A binder for this site on the DUF1090 family protein from Duganella lactea has to cover a nonpolar surface that is interspersed with positive charges. Leucine, valine, isoleucine and phenylalanine side chains offer surface to bury, while the neighbouring arginines and lysines need either a partner or access to water. All structures and effects described here are computed, not measured.

Target sequence: MKKYLMYLFLVASVAPGLAQAQSRREMCMEKCTAEPGMLNTARQQAHDAKLKQLQDQKAAATDPQVKKQLAEQEEAELEKYQTAVEKVCKHICSAFPQ

Starting design, an 85-residue minibinder: NNEEKKEKKRWKIIQQYKKELEKAGLDEKKIEKVALKYGRKFKKAGLPLDAVLQILKGLIEFVTGLSPKRAQKIVKKVEKKLKAD

Predicted structure:
Amino acid sequence: MKKYLMYLFLVASVAPGLAQAQSRREMCMEKCTAEPGMLNTARQQAHDAKLKQLQDQKAAATDPQVKKQLAEQEEAELEKYQTAVEKVCKHICSAFPQ
Amino acid sequence: NNEEKKEKKRWKIIQQYKKELEKAGLDEKKIEKVALKYGRKFKKAGLPLDAVLQILKGLIEFVTGLSPKRAQKIVKKVEKKLKAD
């Protein structure tokens, strides 16, 4: 019983102390990928406009299959834009130390 | 601190580069001219050449939509000129 309690104390002490500090590159990635987008005024506006269009069409649709297709298009647009942002941010943040 | 000031300056240059790339559109000669101008600014701001080239390529692809192959061709031309500086 006492030996297992000492193990739990040691594990708890070591586990919290092993938390890794965020690097300058990781901070760069977080800032670069954040919303609102720091990188793109025109492309962000086009993305926002496309999302708005899909959301409005989805709200107006009465056919459940049409609503489902529009929801899938909305998710695809979100993923496409986020992927493009992450890619360019990796290039930019390569200038920041790990 | 000094590192924060350097990072703010890098971001300001990145925003300016992005805006001029938007104006260049798909005109590869204009894109090369803009990339060279901003490559020099990044170099003067203390970035090592490999980091400069990564930023130049990434923003060409992101902003203009050029393929990685075409963006790389432009960046190779810019690299030669930056090394000649």

The binder meets the target mainly through helices 1 and 3. Each variant is made from the running best, initially the starting design, and compared with it. Substitutions are always in the binder, and the residues they contact belong to the target.

The first variant is p.Glu22Tyr + p.Glu61Arg + p.Phe62Leu. Glu22 in helix 1 grazes target Asn40, Thr41 and Ala42. In helix 3, Glu61 forms a salt bridge with Lys87, while Phe62 packs against Leu39, Arg43, Ala84, Val85 and Val88. Predicted binding is much worse than that of the running best, and no reliable pose emerges. Arginine would face a like charge and leucine would cover less surface, but their effects cannot be separated from the tyrosine's.

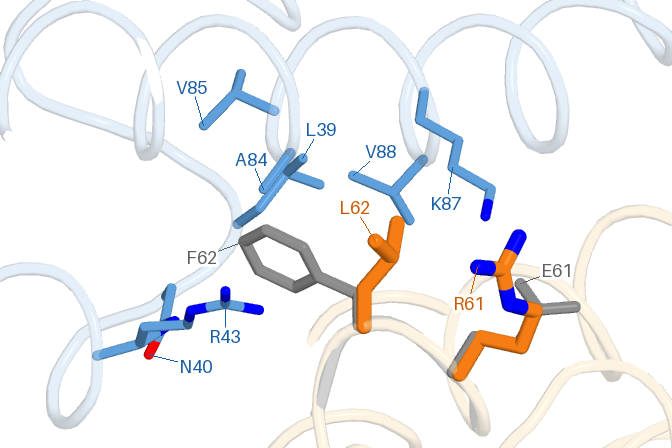
Substitutions p.Phe62Leu and p.Glu61Arg overlaid on the earlier pose near target Leu39, Arg43, Lys87 and Val88, with old side chains gray, new ones orange and target residues blue. Here and below, any dashes link polar atoms that lie close in one sampled model; some don't hold up in repeat predictions, and the text doesn't count them.

In p.Ile14Phe + p.Gly58Thr + p.Pro68Trp, Ile14 of helix 1 starts against target Ile92. Gly58 of helix 3 just reaches Val88 and His91, and Pro68 of helix 4 just reaches Lys87. With the running best as the baseline, the variant sharply lowers predicted affinity. Its placement is uncertain. All three replacements are larger, so crowding is a possible cause.

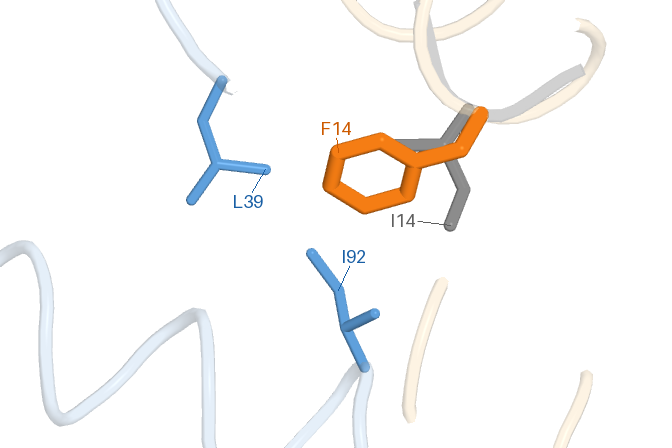
Substitution p.Ile14Phe overlaid on the earlier pose, with target Leu39 and Ile92.

Variant p.Leu47Ala + p.Glu61Arg changes a loop leucine resting on target Ala95 and the glutamate paired with Lys87. I read the prediction as a large loss for binding. No dependable pose is found. Charge repulsion between binder Arg61 and target Lys87 would fit both variants containing that arginine, although neither isolates it.

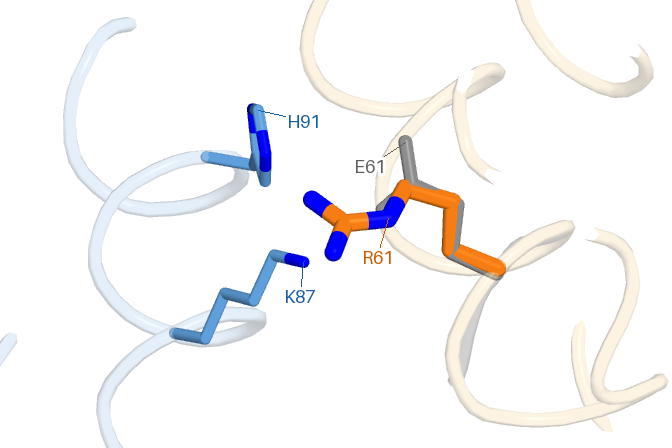
Substitution p.Glu61Arg overlaid on the earlier pose, with target Lys87 and His91.

Next is p.Arg10Met + p.Ile14Val + p.Gly58Glu. Arg10 in helix 1 brushes target Ala95 and Phe96, Ile14 packs against Ile92, and Gly58 lies at the edge of Val88 and His91. The modelled interface is plausibly less stable, and its geometry is uncertain. Both replacements of Gly58 add a side chain where there may be little room, but both come with a change at binder position 14.

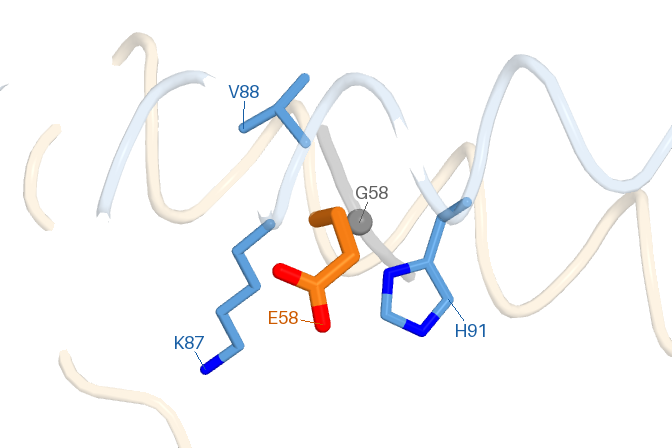
Substitution p.Gly58Glu beside target Lys87, Val88 and His91.

Variant p.Glu7Gln + p.Glu22Gln neutralizes two helix 1 acids. Glu7 lies against target Arg24 and Phe96 and forms a salt bridge with the arginine, while Glu22 skims Asn40 through Ala42. Against the running best, the computed result is far worse, with no trustworthy pose. Glutamine keeps roughly the shape of glutamate, which suggests that charge matters at one or both positions.

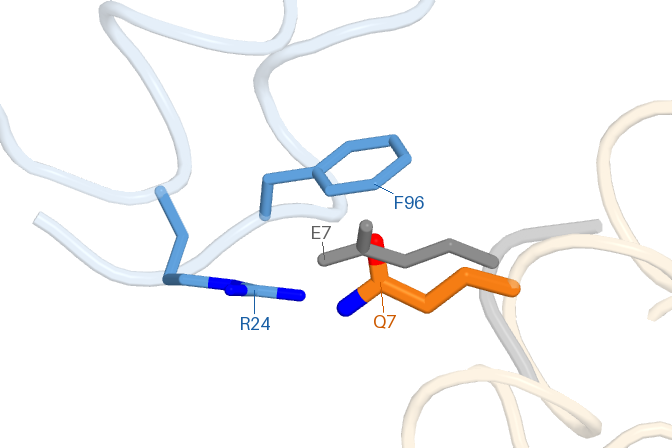
Substitution p.Glu7Gln overlaid on the earlier pose, with target Arg24 and Phe96.

In p.Arg10Phe + p.Gln15Asp + p.Ile55Thr, the outgoing Arg10 has only slight contact with target Ala95 and Phe96. Gln15 in helix 1 packs against Met38 and hydrogen bonds to its backbone, and Ile55 in helix 3 meets Ile92. Predicted binding is better than that of the running best, and all three substitutions are carried forward. Phe10 now lies against target Ile92, Ala95 and Phe96. Asp15 has no persistent contact, Thr55 only grazes His91 and Ile92, and the salt bridge to Arg24 passes from binder Glu7 to Glu3. An aromatic ring on this nonpolar patch is an attractive explanation, though it is not tested alone.

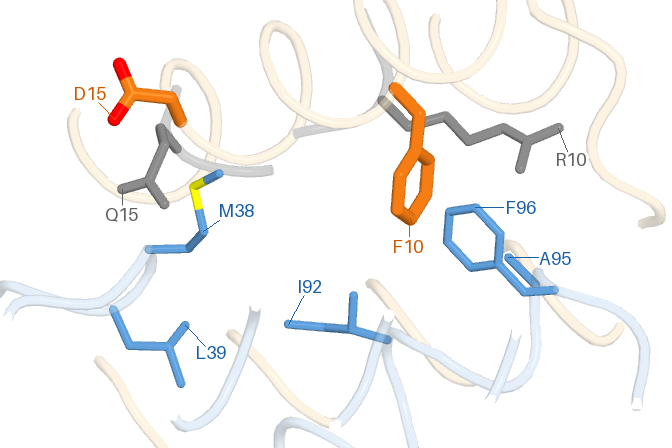
Substitutions p.Arg10Phe and p.Gln15Asp with target Met38, Leu39, Ile92, Ala95 and Phe96.

Variant p.Glu22Pro + p.Ala51Leu alters Glu22, which now packs against target Thr41 and hydrogen bonds to the Ala42 backbone, and Ala51, which sits in helix 3 against Ala95. Relative to the running best, it greatly lowers predicted affinity. The complex has no well-defined pose. Proline cannot make the side-chain hydrogen bond and may distort helix 1, while leucine may be too large for the alanine's place.

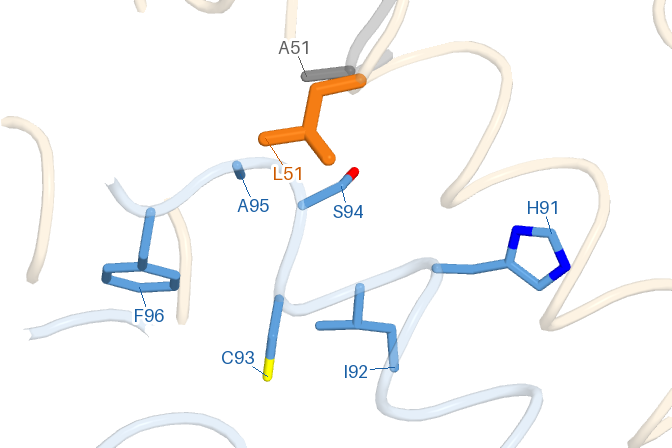
Substitution p.Ala51Leu overlaid on the earlier pose, with target His91 through Phe96.

Variant p.Phe10Ile + p.Thr55Asn + p.Phe62Glu replaces the ring on target Ile92, Ala95 and Phe96, the threonine near His91 and Ile92, and the ring among Leu39, Arg43, Tyr81, Ala84, Val85 and Val88. To my eye, the prediction is a heavy loss for binding. Ile10 retains only Phe96. Asn55 hydrogen bonds to the backbone of His91 and Ile92, and Glu62 gains a salt bridge with Arg43 and hydrogen bonds to Asn40 but leaves Tyr81, Ala84 and Val85. Binder Glu22 and Ala51 also lose their contacts. The new polar bonds apparently do not repay the lost packing.

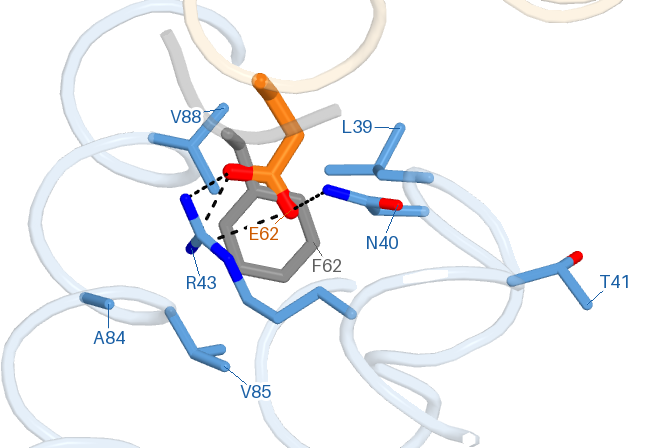
Substitution p.Phe62Glu with target Leu39, Asn40, Arg43, Ala84, Val85 and Val88.

The single substitution p.Phe62Thr changes that same ring between target Leu39, Arg43 and the helix bearing Val88. The modelled interface is plausibly far less stable, and no convincing pose remains. Here the effect belongs to one position. A small polar side chain probably cannot fill this broad pocket, and a need for the ring also fits the leucine and glutamate variants.

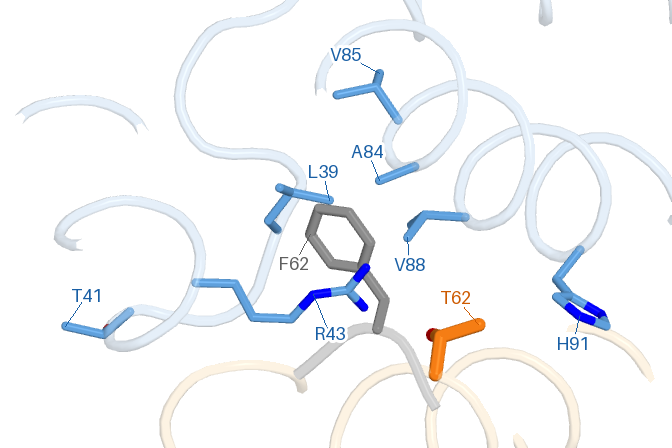
Substitution p.Phe62Thr overlaid on the earlier pose, with target Leu39, Arg43, Ala84, Val85 and Val88.

In p.Leu47Val + p.Lys57Ala, Leu47 starts against target Ala95, while Lys57 in helix 3 has no lasting target contact. The computed comparison with the running best comes out far better, and both substitutions are kept. Val47 only brushes Ala95, and Ala57 makes no steady contact either. Binder Thr55, however, now packs against Ile92 and hydrogen bonds to the His91 backbone. Helix 3 may seat better, or removing a positive charge may suit this basic site, but the contacts do not readily explain so large an effect.

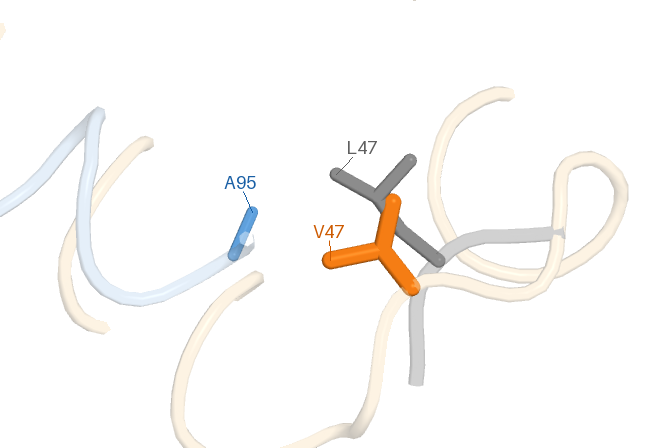
Substitution p.Leu47Val beside target Ala95.

Variant p.Val63Lys changes a helix 3 residue whose backbone hydrogen bonds to target Asn40. Predicted binding is worse than that of the running best. Lys63 packs against Leu39 and bonds to the backbone of Gly37 and Leu39. Despite these and other new contacts, binder Glu61 loses its salt bridge to Lys87, Phe62 loses Val85, and Lys18 loses its bond to the Met38 backbone. The lysine may pull this end of the helix out of position.

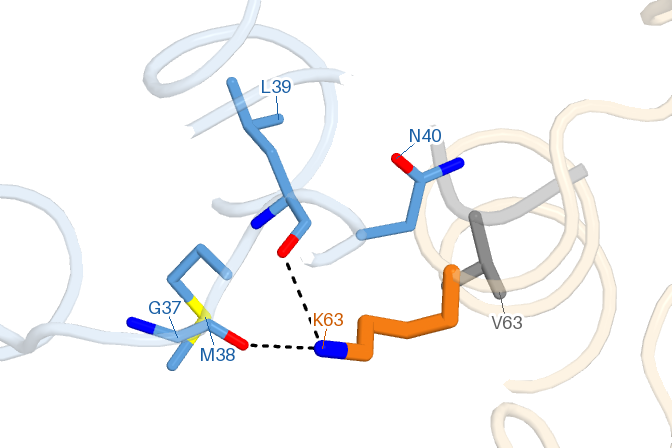
Substitution p.Val63Lys with target Gly37, Met38, Leu39 and Asn40.

Variant p.Ala51Leu + p.Gln54Asp + p.Phe62Met lies entirely in helix 3. Ala51 rests on target Ser94 and Ala95, Gln54 packs against and hydrogen bonds to His91, and Phe62 occupies the pocket by Leu39 and Val88. Taking the running best as the baseline, predicted affinity falls steeply. The binder cannot be placed with confidence. Leucine may crowd the target, aspartate may fall short of His91, and methionine lacks the ring's flat face. Any of these could contribute.

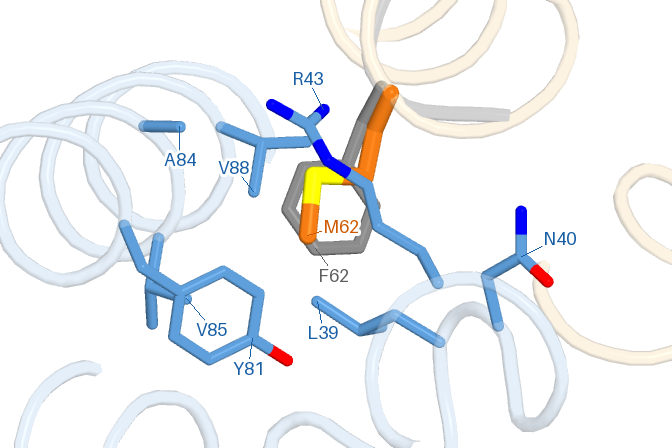
Substitution p.Phe62Met overlaid on the earlier pose, with target Leu39, Arg43, Tyr81, Val85 and Val88.

In p.Phe10Leu + p.Ala51Val, Phe10 initially spans target Ile92, Ala95 and Phe96, and Ala51 meets Ser94 and Ala95. As I see it, this is a major predicted loss for binding. Leu10 reaches only Phe96, as isoleucine did, while Val51 keeps the alanine's partners. Reduced coverage at position 10 is a likely contributor, although extra bulk at 51 would also fit both variants with leucine there.

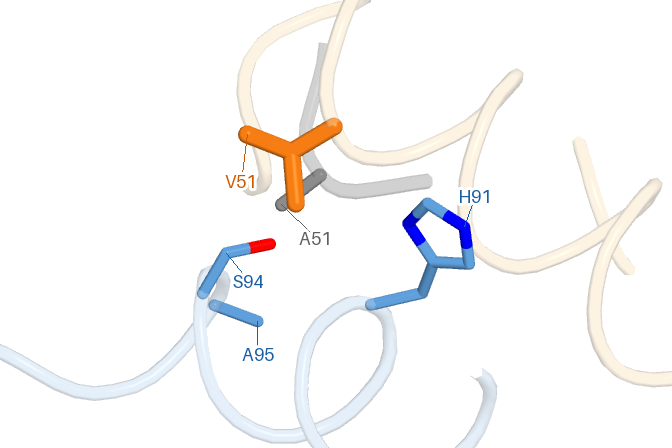
Substitution p.Ala51Val with target His91, Ser94 and Ala95.

Variant p.Glu3Arg + p.Gln54Ile replaces the helix 1 acid paired with target Arg24 and the glutamine bonded to His91. The modelled interface is plausibly much less stable. Arg3 sits against the like charge of Arg24, although binder Glu7 regains its salt bridge there. Ile54 still packs against His91 but cannot hydrogen bond through its side chain. Repulsion and the missing bond may both count.

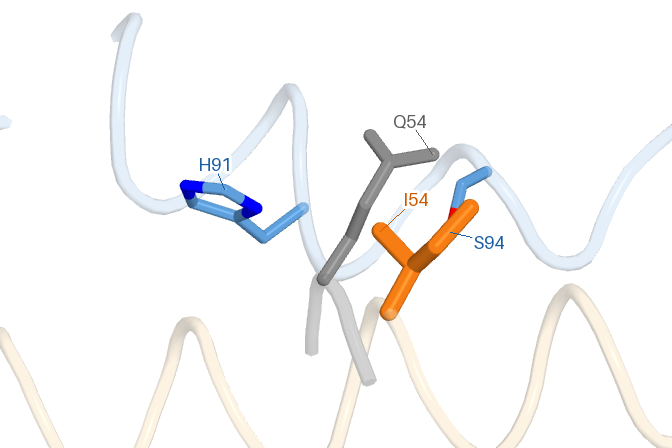
Substitution p.Gln54Ile with target His91 and Ser94.

The single substitution p.Lys18Met changes a helix 1 residue that packs against target Leu39 and hydrogen bonds to the Met38 backbone. Set against the running best, it is computed to be better, and it is carried forward. Met18 gives up the hydrogen bond but packs against both Leu39 and Thr41, and binder Glu22 adds packing against Ala42. Methionine offers a similar reach without a charge, which probably makes it easier to bury against this loop.

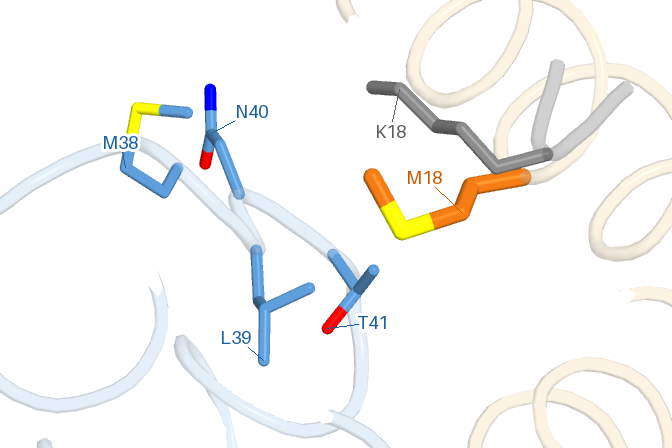
Substitution p.Lys18Met with target Met38, Leu39, Asn40 and Thr41.

Variant p.Glu22Lys reverses the charge of a residue that packs against target Thr41 and Ala42 and hydrogen bonds to the Ala42 backbone. Predicted binding is worse than that of the running best. Lys22 keeps only the packing against Ala42, and binder Phe62 loses its backbone hydrogen bond to Arg43. An acid probably suits the backbone NH groups at the start of this target helix, which is consistent with the tyrosine, glutamine and proline variants.

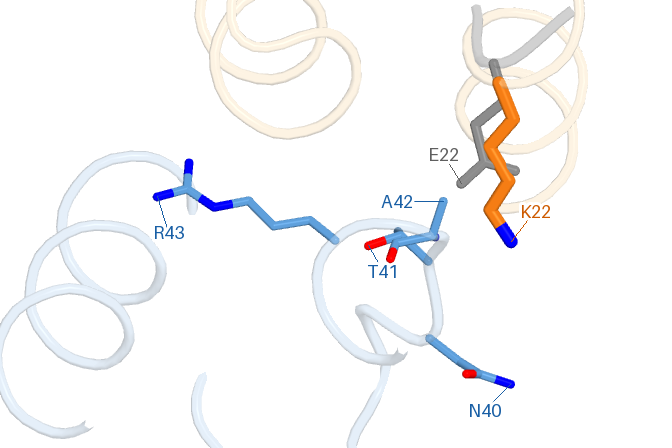
Substitution p.Glu22Lys with target Asn40, Thr41, Ala42 and Arg43.

Variant p.Phe10Ile + p.Ile14Phe swaps two helix 1 side chains, the ring on target Ile92, Ala95 and Phe96 and the isoleucine on Ile92. From the baseline of the running best, it lowers predicted affinity by a wide margin. Ile10 again touches only Phe96, and Phe14 picks up no new partner. Binder Glu7 loses a salt bridge with Lys31, Trp11 loses Met38, and Glu22 loses Thr41. Moving the ring one turn along seems to unsettle the helix without restoring coverage.

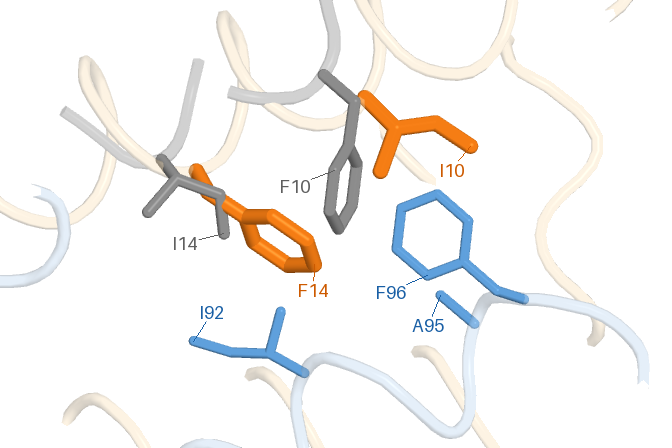
Substitutions p.Phe10Ile and p.Ile14Phe with target Ile92, Ala95 and Phe96.

The best design overall carries p.Arg10Phe + p.Gln15Asp + p.Lys18Met + p.Leu47Val + p.Ile55Thr + p.Lys57Ala. It is predicted to bind far better than the starting design, with a confidently modelled interface.

Final sequence: NNEEKKEKKFWKIIDQYMKELEKAGLDEKKIEKVALKYGRKFKKAGVPLDAVLQTLAGLIEFVTGLSPKRAQKIVKKVEKKLKAD

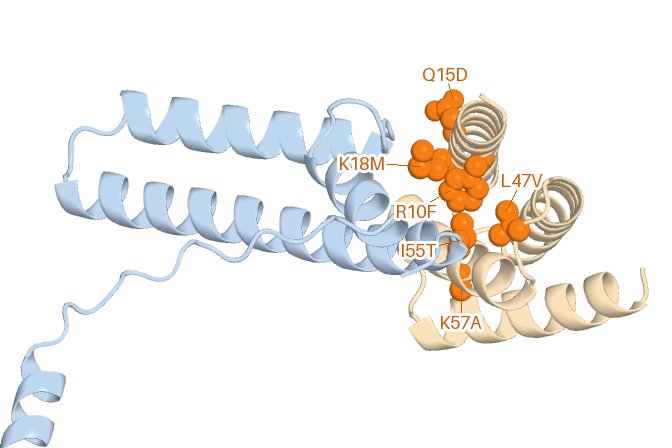
The final complex, with the target pale blue, the binder pale orange and side chains that differ from the start shown as orange spheres.

For this target, the predictions favor two aromatic anchors. Binder Phe62 fills the pocket formed by target Leu39, Arg43, Tyr81, Ala84, Val85 and Val88, while binder Phe10 covers Ile92, Ala95 and Phe96. Binder Trp11, Ile14 and Leu59 complete the nonpolar packing around target Ile92, though Trp11 and Leu59 are never varied. At binder position 18, uncharged methionine is preferred to lysine against target Leu39 and Thr41.

Around this core, the predictions favor acids at binder positions 3, 7 and 61, facing target Arg24, Lys31 and Lys87, and at 22, beside the Ala42 backbone. Binder Gln54 and Thr55 supply hydrogen bonds to target His91, and positions 51 and 58 appear best kept small. Val47 and Ala57 are favored as a pair. The changes to avoid are replacing either anchor ring, introducing positive charge at binder positions 3, 22, 61 or 63, and trading broad nonpolar packing for extra polar bonds. Only the preferences at 18, 22, 62 and 63 rest on single substitutions, so the others are more tentative.